The target is a core-binding (CB) domain-containing protein from the Bacteroidota/Chlorobiota group.

Target sequence: MNEAYNLLVNEKEKFLHFFKHRFPVFHNSNVFYRDIEYSVRYYLESRNVKLNTNTLIKVTGELIRYFETNTIFVYMSPKTWMINYPEFVTAPPVVETEAGVTK

Starting nanobody, numbered sequentially along its chain: QVQLQESGGGLVQAGGSLRLTCALSERIDSILLLGWFRQPPGKEREFVASLNVDRDSTHYTDSVKGRFTISRDNAENTLYLQMNSLKTEDTAVYYCAARRKDSVSIYGGYDYWGQGTQVTVSS

A model of the two together, with the target as the first chain:
Amino acid sequence: MNEAYNLLVNEKEKFLHFFKHRFPVFHNSNVFYRDIEYSVRYYLESRNVKLNTNTLIKVTGELIRYFETNTIFVYMSPKTWMINYPEFVTAPPVVETEAGVTK
Amino acid sequence: QVQLQESGGGLVQAGGSLRLTCALSERIDSILLLGWFRQPPGKEREFVASLNVDRDSTHYTDSVKGRFTISRDNAENTLYLQMNSLKTEDTAVYYCAARRKDSVSIYGGYDYWGQGTQVTVSS
Repeated sequence: MNEAYNLLVNEKEKFLHFFKHRFPVFHNSNVFYRDIEYSVRYYLESRNVKLNTNTLIKVTGELIRYFETNTIFVYMSPKTWMINYPEFVTAPPVVETEAGVTK
Repeated sequence: QVQLQESGGGLVQAGGSLRLTCALSERIDSILLLGWFRQPPGKEREFVASLNVDRDSTHYTDSVKGRFTISRDNAENTLYLQMNSLKTEDTAVYYCAARRKDSVSIYGGYDYWGQGTQVTVSS
């Protein structure tokens, strides 16, 4: 019960990279409840943890609240957050096209 | 049960300023998140600004950055929105919102909302 939540929090960087790999998540982009719940389910399954639907919803909600408390998620509208995670910033699109300039 | 009451709305000319006030029925130290939202005519309610109380951190929607400032006064149990350089696009009903530290909302976000205050920006 609290085991799944604790796993996600203890491994939050790995979870966020799993989420980013599955969905095109970038710093300051929108993230949606359905995509978060999907990522929670399959990340936990990859760690041999399976949750029934009611427990999955509770754990997903607790994780979202954790991210809100830590300013990683900023609530925008029902089932929609903006992710504030600078590690997911993309390279500026113009830099690679400037006469072979390296970053 | 947190009651929120907005005030300070009104009619103002473009380029002008208003300060919205939101009175809370309980101490701010029981609150995790404070926020301002707005509903323009004929549109859905949209995010304006948020404040995480314990971290004293803020976030703003892009269209108001540099013009609006969210702040609070713990002694007065009051949240503010200072709105400068107002534009006609800022015309909306403005709502304050709060989430308690002990909230159990399954989707996150805010549990308590005010009734709204009208801001009208004329050209």

Every structure and every gain or loss in binding described here is computed, not measured.

Problem: How do the nanobody edits S50A in CDR2 and G109L in CDR3 affect the starting design?

Solution: Predicted binding is much weaker. Originally, S50 grazes target V74 and G109 makes a backbone hydrogen bond with target E68. The mutant cannot be placed reliably, so its contacts are unknown. The starting sequence remains the working design.

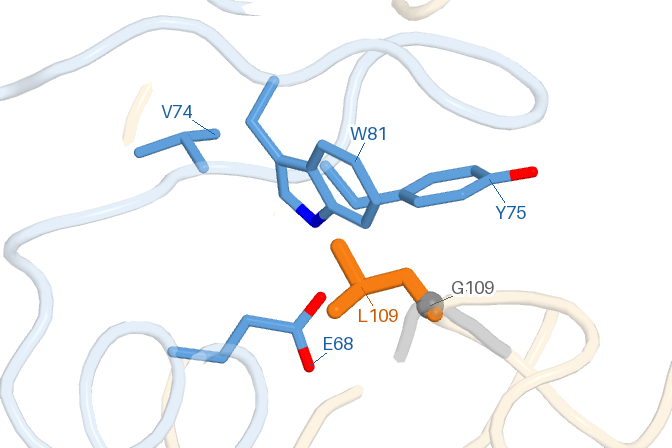
G109L overlaid on the earlier pose, with the old residue gray, the new one orange, and target E68, V74, Y75 and W81 blue. Throughout, dashed lines are the polar contacts of just the one model drawn; the description keeps to bonds found in a majority of the models.

Problem: What if G109L is paired with N52Y in CDR2?

Solution: Predicted binding is again much weaker, and both edits are dropped. N52 normally hydrogen-bonds to the backbone of target T69 and rests against target T71. Larger residues may crowd either site, but there is no trustworthy pose to check.

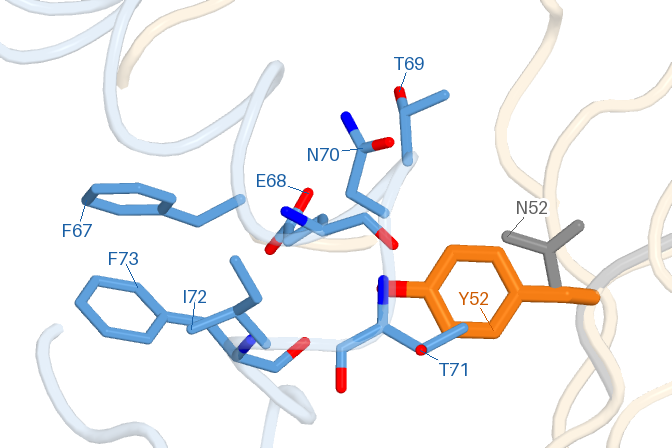
N52Y overlaid on the earlier pose, beside target T69, N70 and T71.

Problem: What follows from S50W with I106L in CDR3?

Solution: Much weaker predicted binding rules out the pair. S50 only brushes target V74, as I106 does target G61 and R65. The mutant's placement is uncertain, and neither edit can be singled out.

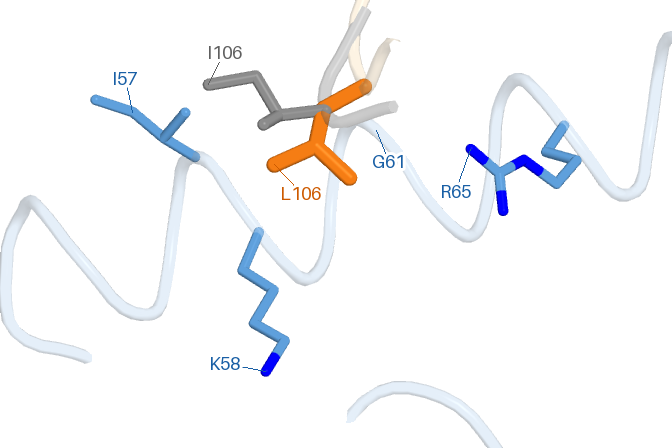
I106L near target I57, K58, G61 and R65.

Problem: How does a mutant with S50Y and N52R fare?

Solution: Its predicted binding is far weaker, so the working design stands. Two bulky CDR2 side chains may not fit where small ones meet target T69, T71 and V74, though no dependable pose confirms this.

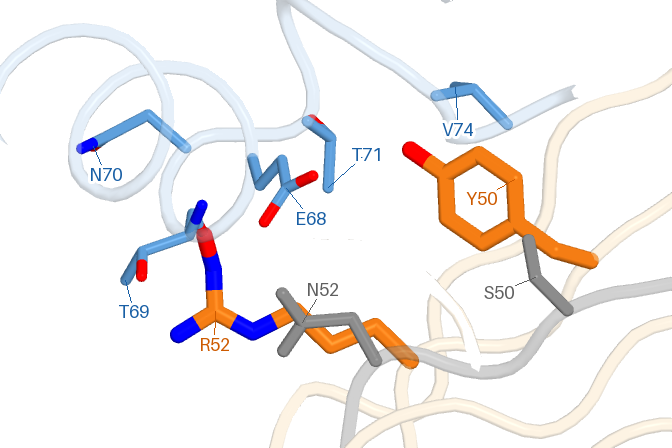
S50Y and N52R with target T69, T71 and V74.

Problem: What do R99L and Y107L do in CDR3?

Solution: They make predicted binding stronger, and both enter the working design. R99 forms a salt bridge with target E68 but lies against the like-charged target R65. Leucine gives up the bridge and keeps the R65 contact, plausibly relieving repulsion. Y107 skims target Y33, I64 and W81, whereas L107 skims only W81. Binder G109 also gains a backbone hydrogen bond to target R65.

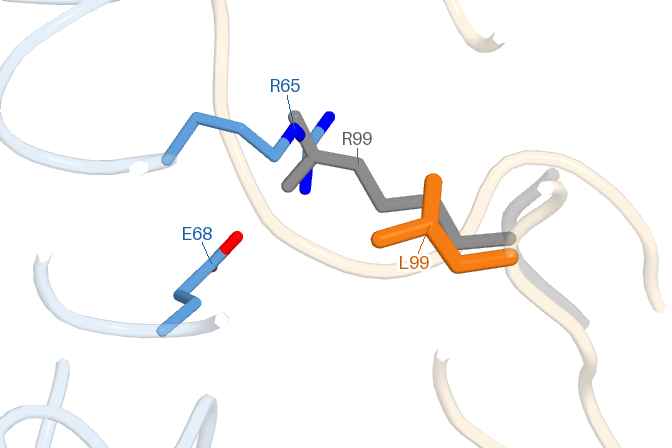
R99L beside target R65 and E68.

Problem: What is the effect of L33Q in CDR1 with G108M in CDR3?

Solution: Predicted binding becomes much weaker, and neither is kept. L33 lightly touches target E68, while G108 lies near target R65, E68, Y75 and W81. Methionine may lack room there, but the mutant's pose is too uncertain to tell.

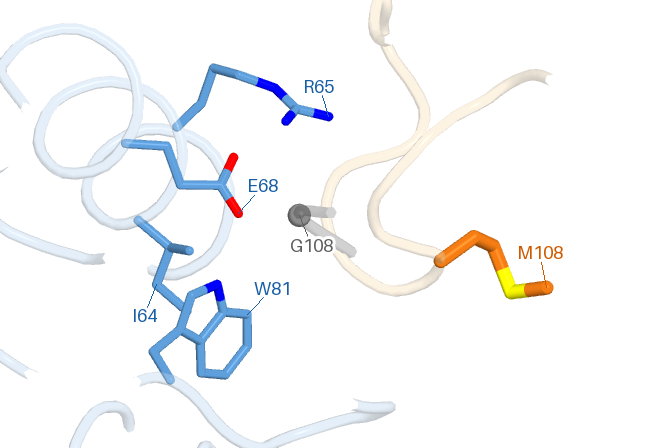
G108M overlaid on the earlier pose, among target I64, R65, E68 and W81.

Problem: What happens with R55S and H59V in CDR2?

Solution: Predicted binding is much stronger, and both edits carry forward. R55 hydrogen-bonds to target N70 and the T69 backbone, whereas serine merely grazes target T71. Valine keeps histidine's contact with target V74 but loses its hydrogen bond to target N84. Binder S57 replaces N52 in resting against target T71, and binder I106 settles against target G61. Shorter side chains may let the surfaces fit better, outweighing the lost bonds.

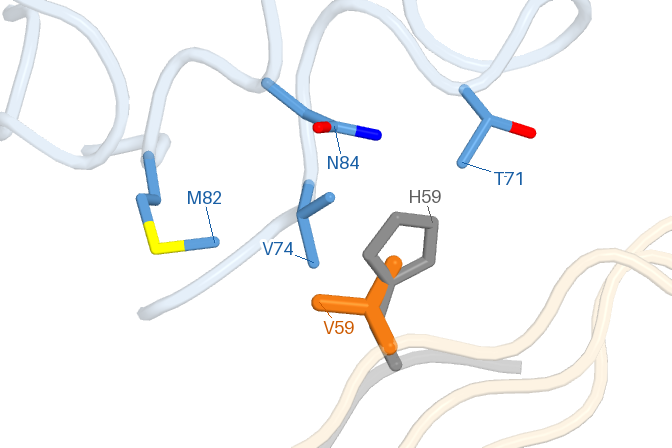
H59V with target T71, V74, M82 and N84.

Problem: How does the working design respond to I106P and L107Y?

Solution: Predicted binding is weaker, so both are discarded. Proline loosens isoleucine's contact with target G61 and may constrain the loop. Tyrosine, like leucine, only brushes target W81.

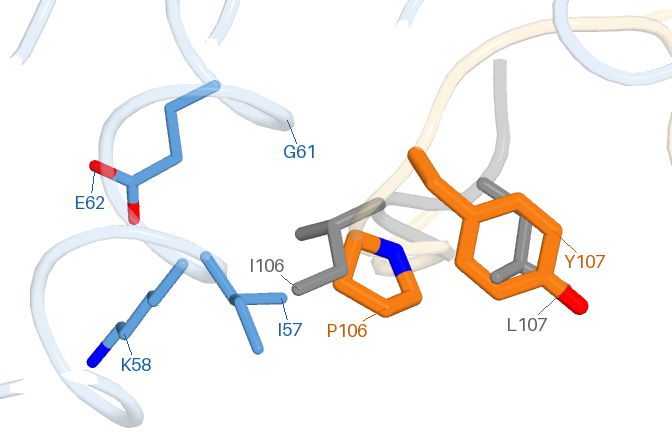
I106P and L107Y near target K58, G61 and E62.

Problem: What comes of N52L with S105R in CDR3?

Solution: The mutant has much weaker predicted binding and is set aside. Leucine lies against target T69 and T71 but cannot make asparagine's hydrogen bond to the T69 backbone, a likely cost. R105 retains serine's backbone bond to target R65. Despite new contacts elsewhere, binder G109 loses its bond to R65, and binder S57 and I106 lose packing.

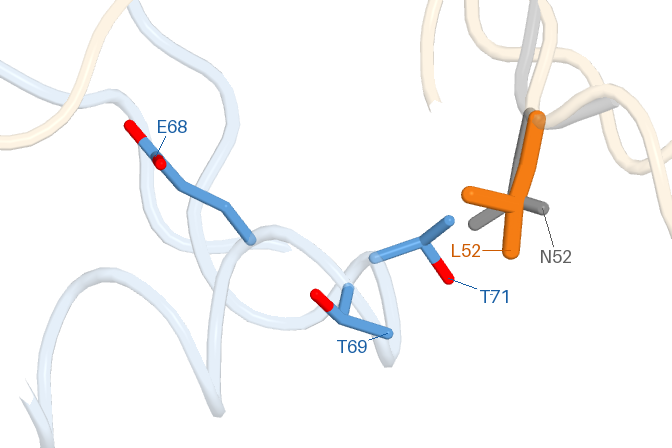
N52L beside target E68, T69 and T71.

Problem: What results from L32I in CDR1 together with I106L?

Solution: Stronger predicted binding makes this the working design. Position 32 stays against target T69, while L106 extends isoleucine's contact with target G61 to K58 and E62. Leucine's branching may suit this helix surface better. Binder L33 also closes against target E68, although the edits' shares cannot be separated.

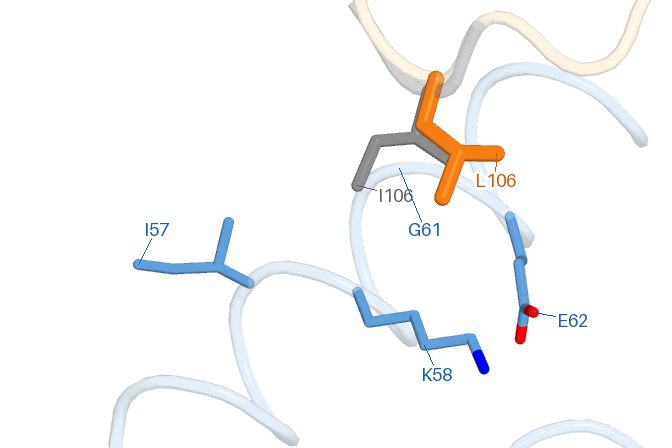
I106L with target I57, K58, G61 and E62.

Problem: How do S50I and L106R compare with that design?

Solution: Predicted binding is far weaker, and neither stays. Isoleucine meets target V74 more fully than serine, but binder N52 loses its hydrogen bond to target T71 and binder S57 its packing there. Of leucine's helix contacts, arginine retains only target K58, whose positive charge may repel it.

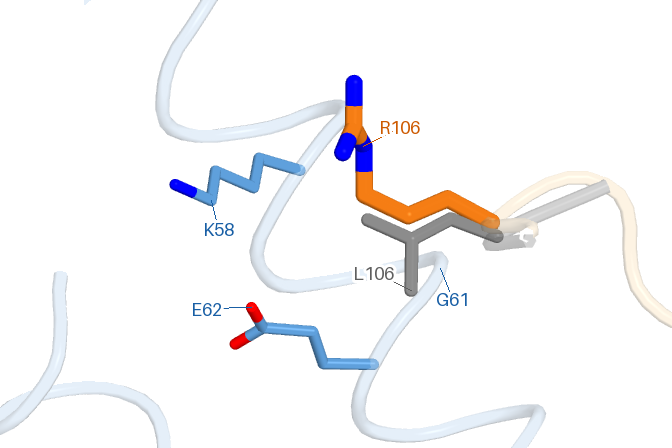
L106R near target K58, G61 and E62.

Problem: What about N52T with D111Q in CDR3?

Solution: This pair gives much weaker predicted binding and is dropped. Threonine preserves the hydrogen bond to target T71 but not that to the T69 backbone. Glutamine loses aspartate's light contact with target R65, perhaps along with a useful charge attraction. Binder S105 also loses its bond to R65.

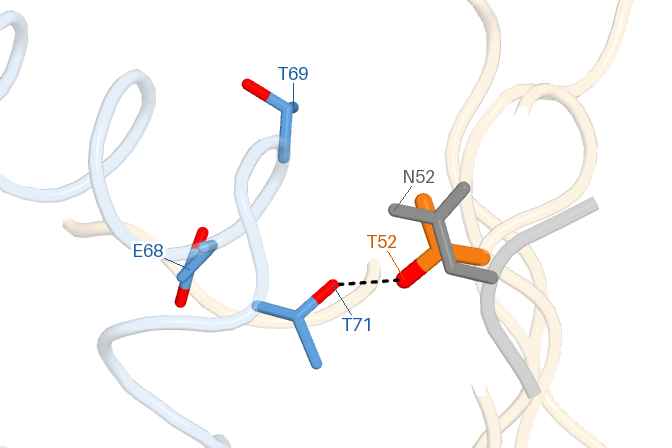
N52T beside target E68, T69 and T71.

Problem: What changes with L107Y and D111K?

Solution: Predicted binding turns much weaker, leaving the working design unchanged. Tyrosine reaches target Y33 in place of leucine's glancing contact with target W81, while lysine finds no steady partner. The pose shifts, and binder S57, S105 and L106 lose contacts. Removing the negative charge near target R65 may again contribute.

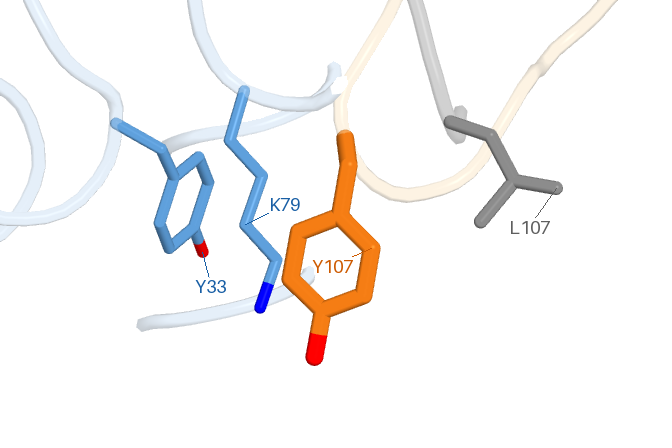
L107Y with target Y33 and K79.

Problem: How does the combination of V59I and G109N perform?

Solution: With far weaker predicted binding, it is not kept. Isoleucine adds target T71 to valine's V74 contact, but binder S57 loses its hold on T71. Asparagine meets target Y75 and keeps the backbone bond to target R65, yet loses that to E68. New hydrogen bonds from binder S103 and G108 apparently do not compensate.

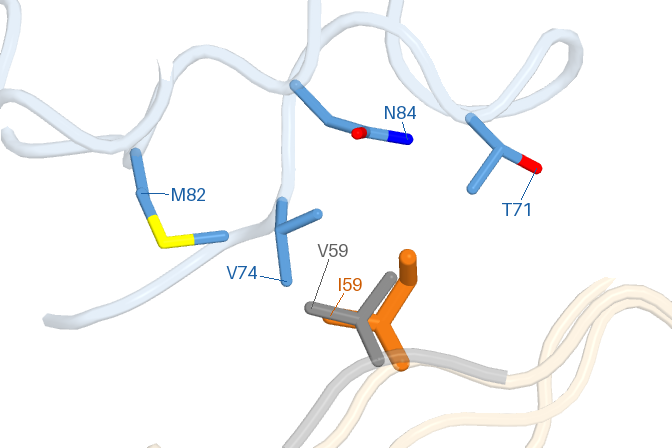
V59I among target T71, V74, M82 and N84.

Problem: What do S103D and G109A do in CDR3?

Solution: They leave predicted binding much weaker and are discarded. D103 turns a faint contact with target R65 into a backbone hydrogen bond. Alanine touches target Y75 but lacks glycine's backbone bonds to target R65 and E68, suggesting that even a methyl group may disturb this loop.

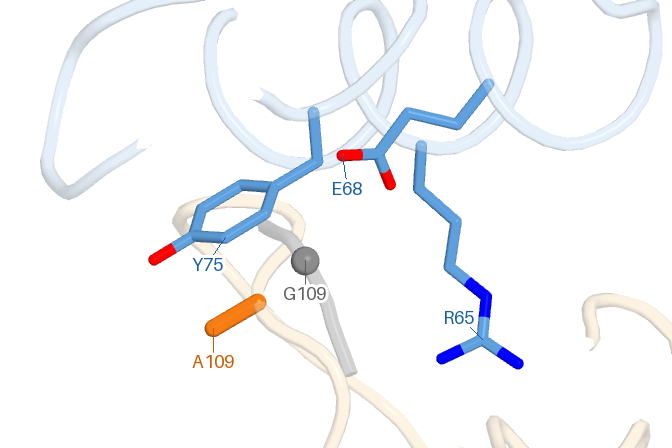
G109A near target R65, E68 and Y75.

Problem: What is the outcome of I32L with G108E?

Solution: Predicted binding is weaker, so the working design stays. Either residue at 32 contacts target T69. Glutamate retains only target Y75 among glycine's light contacts. Binder L107 gains packing, but binder L33 and L106 lose some and G109 loses its bond to target R65, possibly because the loop rearranges around the added side chain.

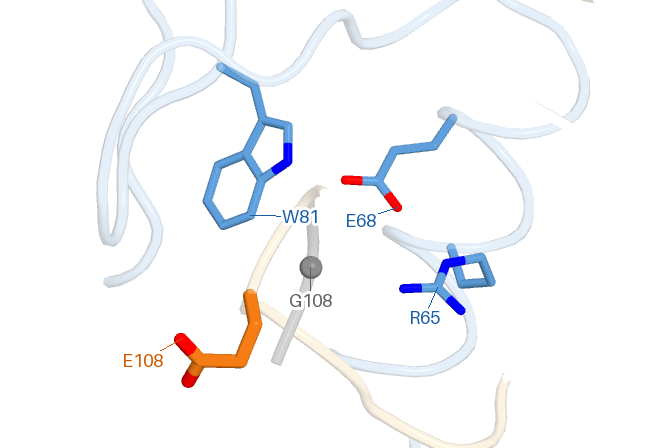
G108E with target R65, E68 and W81.

The best design overall carries L32I, R55S, H59V, R99L, I106L and Y107L, and its predicted binding is much stronger than the starting nanobody's.

Final sequence: QVQLQESGGGLVQAGGSLRLTCALSERIDSIILLGWFRQPPGKEREFVASLNVDSDSTVYTDSVKGRFTISRDNAENTLYLQMNSLKTEDTAVYYCAALRKDSVSLLGGYDYWGQGTQVTVSS

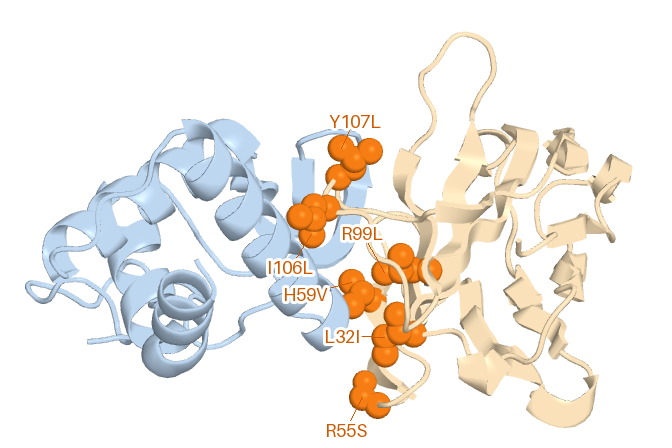
The final complex, with the target pale blue, the binder pale orange and the changed side chains as orange spheres.

The predictions favor aliphatic binder side chains along the target's helix: I32 on T69, L33 on E68, L99 on R65, and L106 across K58, G61 and E62. Binder F37, F47, V59 and Y110 supply aromatic and nonpolar cover for target strand residues V74 to M76. Small polar residues suit target T69 and T71, with binder N52 hydrogen-bonding to both and S57 resting on T71. Backbone hydrogen bonds tie binder S105 to target R65, and binder G109 to target R65 and E68.

They also favor keeping binder S50, N52, G108, G109 and the acidic D111, along with serine at 55, and avoiding proline or arginine at 106 and tyrosine at 107. Because the edits all come in pairs, these individual preferences remain inferences. Across the mutants, extra contact tends not to help predicted binding when it costs the hydrogen bonds of N52 or G109.